Point mutations in a minibinder against a bacterial HD domain-containing protein

The target was a bacterial HD domain-containing protein, and the sequence used may be just one domain of it. Its site was mostly helical and rich in hydrophobic side chains. An N-terminal stretch supplied Leu3, Ala4, Ala7, Ile10, Arg11 and Phe14, while a second stretch ran from Trp86 through Val89, Ala90, Leu93 and Leu94 to Ile97, Trp98 and Leu101. Trp113 and several more arginines completed the surface.

Target sequence: MSLARAAYRIRQLFASLGAGLGSEERRIVGARLSREQRRLFYAMTSRDQRHCLDVFHALRRKGCEDEEVLLAALLHDIGKGPVRLWHRVAYVLLRTIWPRLLVRLAQPEGRGWRRAIASLEDHAGRSAALAEAAGTPATVVELIRCHQRADAGDDRLALLRAADDSC

Starting binder sequence: SELEAKREADRALAVATGRAYVGKVAEVLDNDASPEEIEERIERIRKQTERLKEKVKDNAEVVEELDAIYGVAKNMFLEIIAEIRAAQ

Backbone model:
Amino acid sequence: MSLARAAYRIRQLFASLGAGLGSEERRIVGARLSREQRRLFYAMTSRDQRHCLDVFHALRRKGCEDEEVLLAALLHDIGKGPVRLWHRVAYVLLRTIWPRLLVRLAQPEGRGWRRAIASLEDHAGRSAALAEAAGTPATVVELIRCHQRADAGDDRLALLRAADDSC
Amino acid sequence: SELEAKREADRALAVATGRAYVGKVAEVLDNDASPEEIEERIERIRKQTERLKEKVKDNAEVVEELDAIYGVAKNMFLEIIAEIRAAQ
């Protein structure tokens, strides 16, 4: 039942409220991101910052040394913006129950909750655009843009997607 | 089993509630409801949510689901009210 999966994902959102970053993690961000990239990273909610670092750590634990994949992990969600918890719950419910209403409500050019819902629908593309504007290499921007696609066809995308799914 | 059938019925109730509340949000947008009409709908779904929670009170997971569904619908209605008032 797809609503049962929606209820599970909602409970997951409440249970996975992120912890703040430690000094070592702030050092990782400072060493690996440019000034503009750091501004985008720290503009994310604490939950999204925690998630991106969890993905980074998951890749490192699996032995990933690809600096472009690691950079993509840190930046892949910067397009979510300052979404609130209830925006995330709303997105899950609408996506599951009435996707056509989700399309009506989401307004990328709007403000407030409509823009928040739109950004959750297409955060990969928005993240890629922000990363590109911050001077991120085109190969990394493409990893970010494509990280949610089912037909990756690229070993690096497969690594990033697997790490992202594990968190 | 009787317990599993009960749990399935409780989940079905939550599904139906979610669809009904999302449907009421669509109605408000389609009918250009006033802030006062929207506030009335918030109160009606609050009362309905409390009645439904009583029916499934022994299933904590479904009680939490009903609260979440109500909270999201309420917040959508409040944001729509704010949009209407900002356009005036």
């Amino acid at each position: 039942m797809s609503l049962a999966r929606a209820a599970y994902r909602i409970r997951q959102l409440f249970a996975s409220l992120g912890a703040g970053l430690g000094s070592e993690e702030r050092r990782i961000v400072g060493a690996r991101l440019s000034r503009e990239q750091r501004r985008l990273f720290y503009a994310m909610t604490s939950r999204d910052q925690r998630h991106c670092l969890d993905v980074f750590h998951a890749l490192r634990r699996k032995g990933c040394e690809d600096e472009e994949v690691l950079l993509a992990a840190l930046l892949h969600d910067i397009g979510k913006g300052p979404v609130r918890l209830w925006h995330r719950v709303a997105y899950v419910l609408l996506r599951t129950i009435w996707p056509r209403l989700l399309v009506r409500l989401a307004q990328p050019e709007g403000r407030g909750w409509r823009r928040a819902i739109a950004s959750l629908e297409d955060h990969a593309g928005r993240s890629a655009a922000l990363a590109e504007a911050a001077g991120t290499p085109a190969t990394v921007v493409e990893l970010i843009r494509c990280h949610q696609r089912a037909d990756a066809g690229d070993d690096r995308l497969a690594l990033l997607r697997a790490a992202d799914d594990s968190c | 089993s009787e317990l599993e059938a009960k749990r399935e019925a409780d989940r079905a109730l939550a599904v139906a509630t979610g669809r009904a509340y999302v449907g009421k949000v669509a109605e408000v947008l389609d009918n250009d409801a006033s802030p006062e009409e929207i506030e009335e709908r918030i109160e009606r779904i609050r009362k309905q949510t409390e009645r439904l929670k009583e029916k499934v009170k022994d299933n904590a997971e479904v009680v939490e689901e009903l609260d979440a569904i109500y909270g999201v619908a309420k917040n959508m209605f409040l944001e729509i009210i704010a949009e209407i008032r900002a356009a005036q």

The binder was an 88-residue helical minibinder that met the target with its first and third helices. All structures and binding effects described here were computed, and none was measured. Each candidate carried one mutation and was compared with the reference, meaning the best design up to that point.

The first candidate, E79V in helix 3, was predicted to destabilize the complex severely. The binder's Glu79 had rested against the target's Trp86 and Trp113, and with valine there the binder could not be placed reliably. Glutamate has two methylene groups that can lie against an aromatic ring while its charged tip stays exposed. A short, branched valine probably lacked that reach, and it is also less comfortable in a helix.

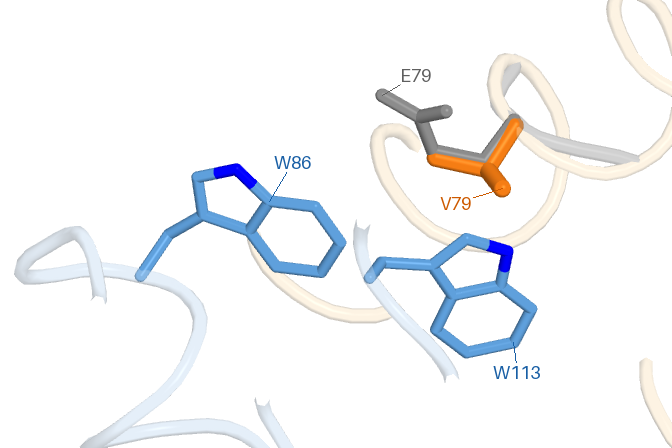
E79V is laid onto the reference pose beside target Trp86 and Trp113, with the old side chain gray, the new one orange and the target's residues blue. Each close-up shows one of several predicted models, with close polar atoms joined by dashes; only those that persist from model to model count as bonds in the text.

With V72R, also in helix 3, predicted binding was greatly reduced. Val72 of the binder had sat against the target's Val89 and Ala90, and the arginine variant gave no trustworthy complex. The likely problem was a long, charged side chain in a close hydrophobic contact, where it would lose water and find no compensating charge.

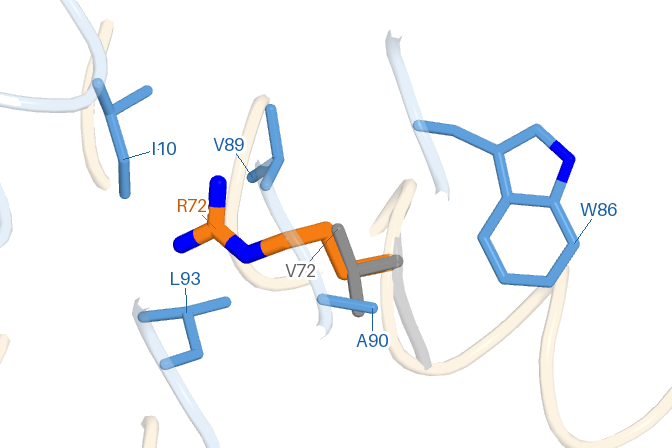
V72R is overlaid on the reference pose among target Ile10, Trp86, Val89, Ala90 and Leu93.

Next came E79Y, and the modelled interaction got much weaker. No dependable binding arrangement emerged to replace the glutamate's contacts with target Trp86 and Trp113. Tyrosine can look like a natural partner for two tryptophans, but a rigid ring needs room and a suitable angle, which this position may not have offered.

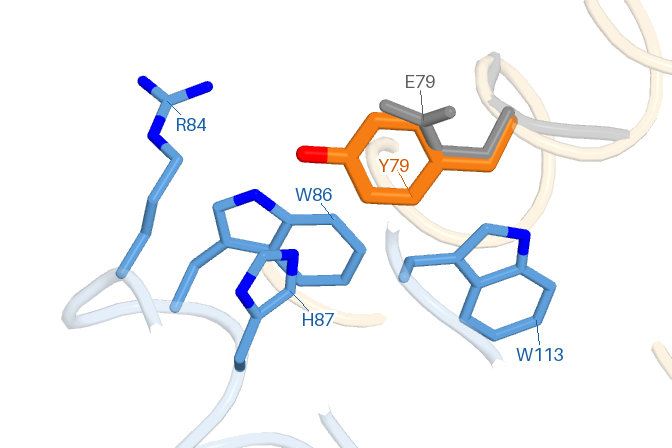
E79Y is superimposed on the reference pose with target Arg84, Trp86, His87 and Trp113.

E65L, earlier in helix 3, was predicted to boost binding. The binder's Glu65 had formed a salt bridge with target Arg11, whereas leucine settled against target Leu3 and Ala7. Exposed salt bridges often contribute little because water competes for both charges, so covering nonpolar surface was plausibly the better trade.

Contacts changed elsewhere too. The binder's own Arg11 reached target Leu3, its Val15 met target Ile97, and its Arg19 made a hydrogen bond to the Ile97 backbone. Meanwhile binder Val22 and Ala26 left target Trp98, and binder Glu61 left target Arg11. This candidate became the reference, so E65L was carried forward.

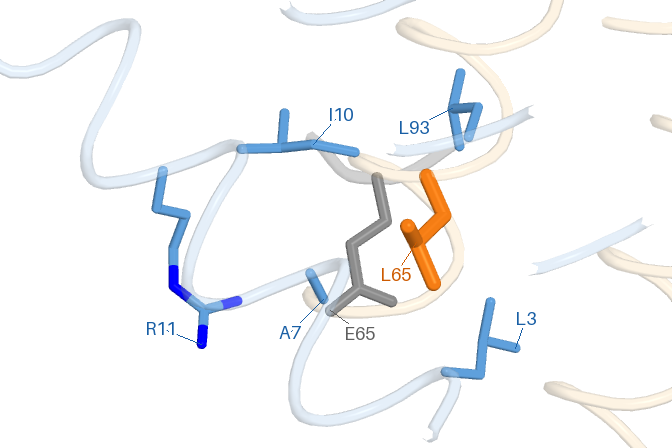
E65L is shown with target Leu3, Ala7, Ile10, Arg11 and Leu93.

On that background, N75M in helix 3 was computed to be highly unfavorable. Asparagine and methionine both lay against target Trp86. In helix 1, binder Val22 and Ala26 gained hydrophobic contacts, while binder Arg11, Arg19 and Leu29 lost touch with target Leu3, Trp98 and Trp113, respectively. The local contact did not explain the result, although the longer side chain may have altered how the binder sat.

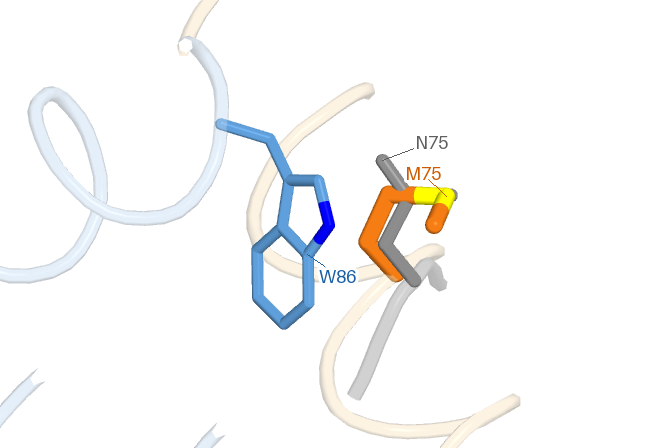
N75M appears next to target Trp86.

M76D, one residue along, was predicted to diminish binding sharply. In the reference, the binder's Met76 nestled against target Trp86 and Trp113, but the aspartate variant had no reliable placement. Methionine is flexible and molds well to aromatic faces. Aspartate presumably removed that packing and put a charge in poorly hydrated surroundings.

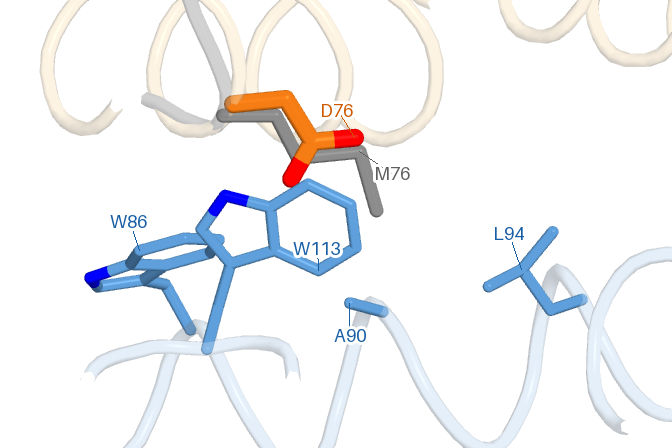
M76D is laid onto the reference pose near target Trp86, Ala90, Leu94 and Trp113.

V15I in helix 1 left predicted binding essentially unchanged. Valine had touched target Leu3 and Ile97, and isoleucine kept only Leu3. Elsewhere, gains such as binder Met76 reaching target Leu94 came with losses, including a hydrogen bond from binder Glu79 to the backbone of target Trp113. These changes may have roughly cancelled, and the reference kept its valine.

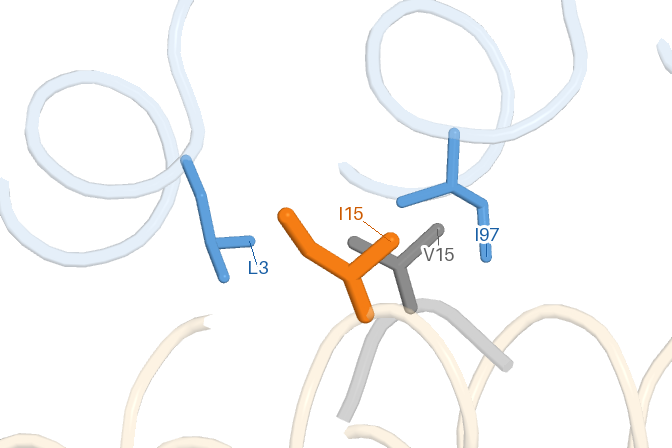
V15I is drawn with target Leu3 and Ile97.

When the binder received R11F in helix 1, the modelled interaction got weaker. Its arginine had lain along target Leu3, while phenylalanine only grazed target Ala7. Binder Val15 also lost target Ile97, amid other contact exchanges. A hydrophobic ring generally pays off when it covers something, and this one apparently found too little surface.

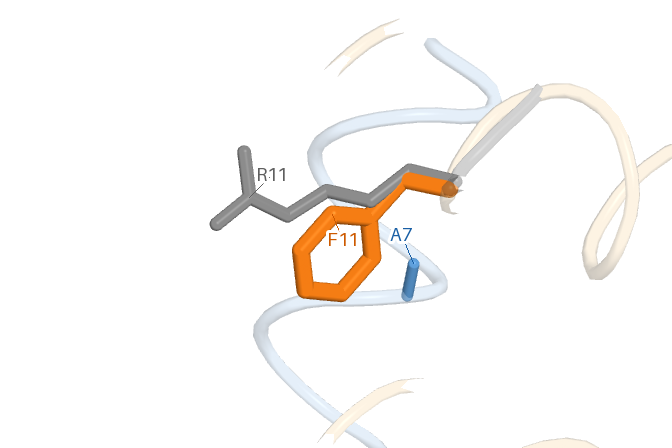
Binder mutation R11F is shown near target Ala7, with the old binder laid onto the new pose.

V72F was predicted to destabilize the complex greatly. The valine in this reference fitted against target Val89, Ala90 and Leu93, and with phenylalanine no convincing bound structure was obtained. Since a nonpolar ring fared much as arginine had, limited space was the simplest explanation for both results.

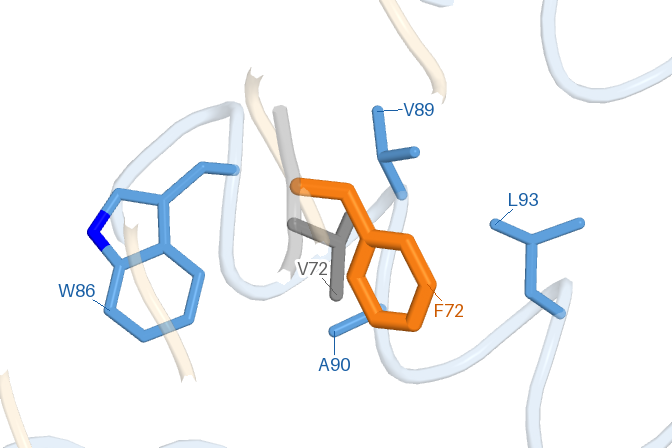
V72F is pictured among target Trp86, Val89, Ala90 and Leu93.

Predicted binding was also much reduced by M76Y. The methionine's fit against target Trp86 and Trp113 gave way to an uncertain binding geometry. Taken with the aspartate result, this suggested that the position needed a nonpolar side chain able to bend, and tyrosine is bulky, stiff and polar at its tip.

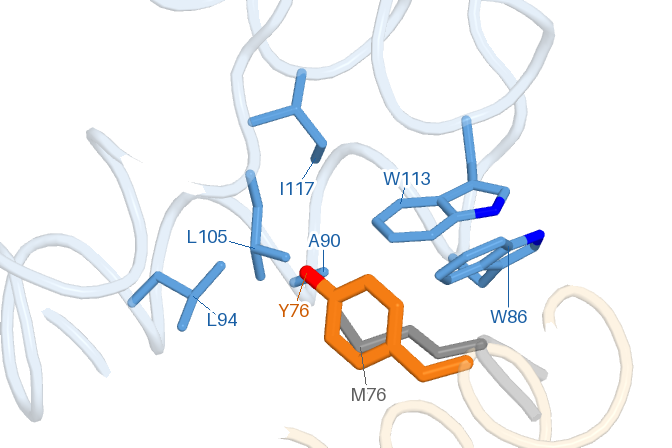
M76Y is displayed with target Trp86, Ala90, Leu94, Leu105, Trp113 and Ile117.

R41I, in helix 2, was computed to be about neutral. Neither side chain made a persistent contact with the target, which probably explained why so large a chemical change mattered so little. The mutation was not kept.

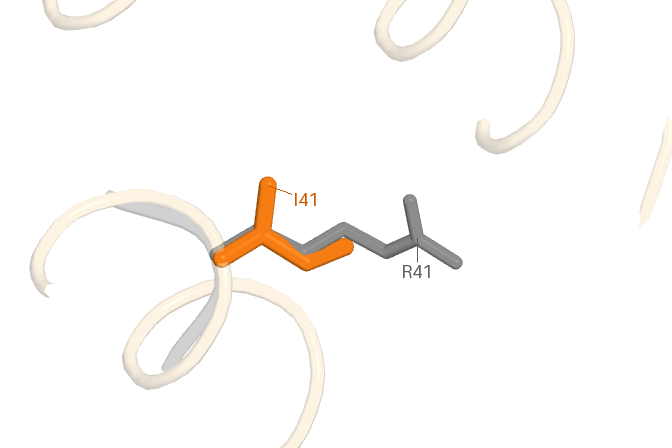
R41I is shown with no target residue close enough to be drawn.

Back in helix 1, R19V made the modelled interaction far weaker. The binder's Arg19 had hydrogen-bonded to the backbone of target Ile97 and leaned on Trp98, whereas valine simply touched Ile97. The binder also shifted, losing contacts with target Leu3 and Leu94 through its Arg11 and Val22. Its Glu61 gained a salt bridge to target Arg11, but its own Arg11 came near that same positive charge. The long, hydrogen-bonding side chain at position 19 may therefore have helped hold helix 1 in register.

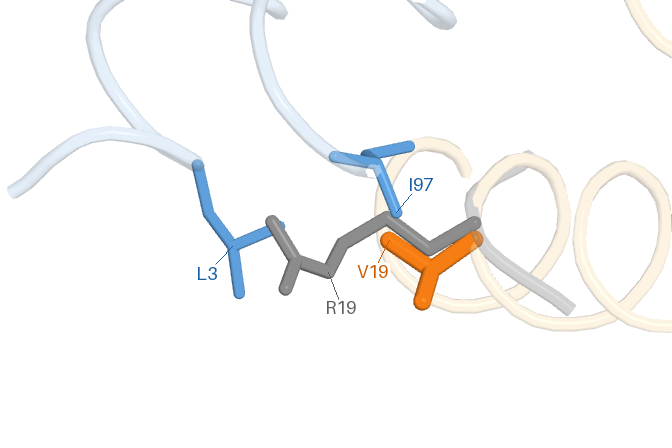
R19V is seen beside target Leu3 and Ile97, with the old binder laid onto the new pose.

E79Y was then tried with Leu65 present and was computed to be strongly unfavorable. In this reference, binder Glu79 both contacted the two target tryptophans and hydrogen-bonded to the Trp113 backbone. Tyrosine again left the binder without a credible placement. Along with the valine result, this pointed to a need for glutamate's slim shape and perhaps its hydrogen-bond acceptor.

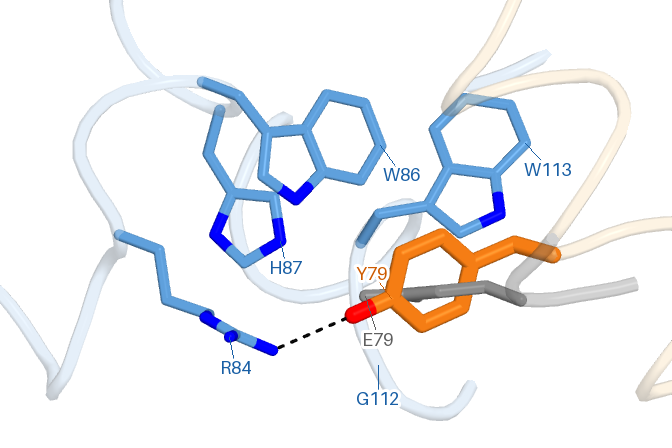
E79Y is drawn near target Arg84, Trp86, His87, Gly112 and Trp113.

I69L in helix 3 was predicted to diminish binding. Both isomers touched target Leu93, so the direct contact offered no clear explanation. Binder Met76 and Glu83 gained contacts, while binder Arg11, Arg19 and Val22 lost theirs with target Leu3, Trp98 and Leu101. Moving the side chain's branch point may have favored helix 3 at the expense of helix 1.

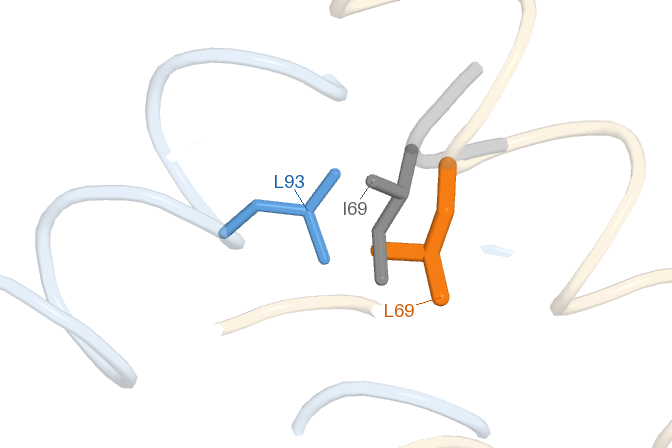
I69L appears alongside target Leu93.

With R19W, predicted binding was heavily reduced. Tryptophan lay against target Ile97 and Trp98 but did not make arginine's backbone hydrogen bond, and binder Leu65 lost target Leu3, among other changes. A small and a large hydrophobic residue had now both kept some packing here and both fared badly, which implicated the missing polar interaction.

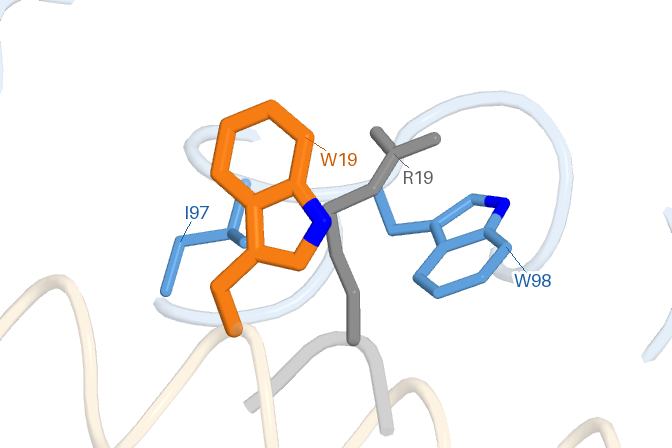
R19W is shown against target Ile97 and Trp98.

E64F in helix 3 was predicted to stabilize the complex. The binder's Glu64 had formed a salt bridge with target Arg11. Phenylalanine instead covered target Ile10, Arg11 and Phe14, and the only loss elsewhere was between binder Glu61 and target Ala7. Unlike the ring at binder position 11, this one found an aliphatic side chain, an arginine and another ring to pack with, which probably outweighed the lost ion pair. It became the reference.

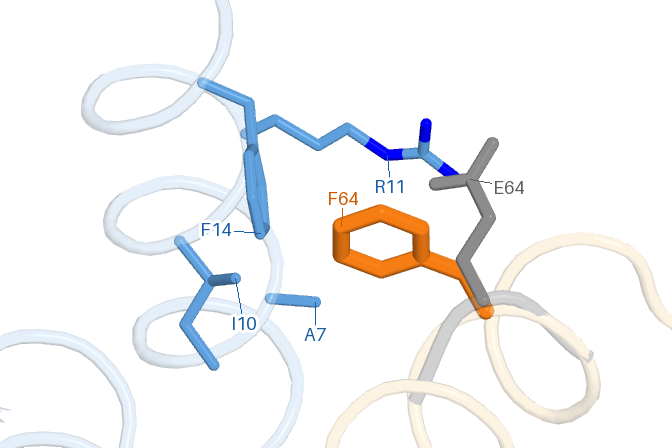
E64F is pictured with target Ala7, Ile10, Arg11 and Phe14.

The best design overall combined E65L and E64F, and its predicted binding was greatly improved over the start, with a confidently modelled interface.

Final binder sequence: SELEAKREADRALAVATGRAYVGKVAEVLDNDASPEEIEERIERIRKQTERLKEKVKDNAEVVFLLDAIYGVAKNMFLEIIAEIRAAQ

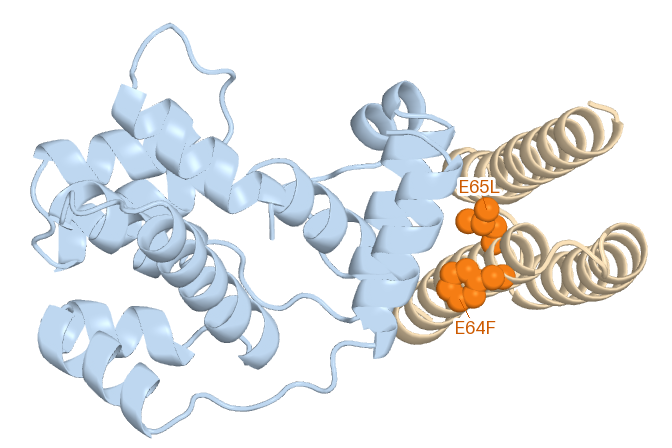
The whole final complex is shown with the target pale blue, the binder pale orange and the side chains from E64F and E65L as orange spheres.

For this target, the predictions favored hydrophobic side chains at binder positions 64 and 65, where phenylalanine and leucine covered the target's N-terminal helix and outperformed salt bridges to its Arg11. Along the rest of helix 3, they favored a close fit: isoleucine at 69 and a small valine at 72 near target Leu93, asparagine at 75 against target Trp86, and flexible methionine at 76 with hydrogen-bonding glutamate at 79 against target Trp86 and Trp113. In helix 1, they preferred arginine at 19 for the backbone of target Ile97 and arginine at 11 along target Leu3, while position 15 accepted valine or isoleucine.

The predictions argued against bulk at binder position 72, a short acid or rigid ring at 76, and the hydrophobic replacements tried at 11, 19, 75 and 79. Added hydrophobicity was favored where it covered more of the target's nonpolar surface and left the hydrogen bonds to its backbone intact.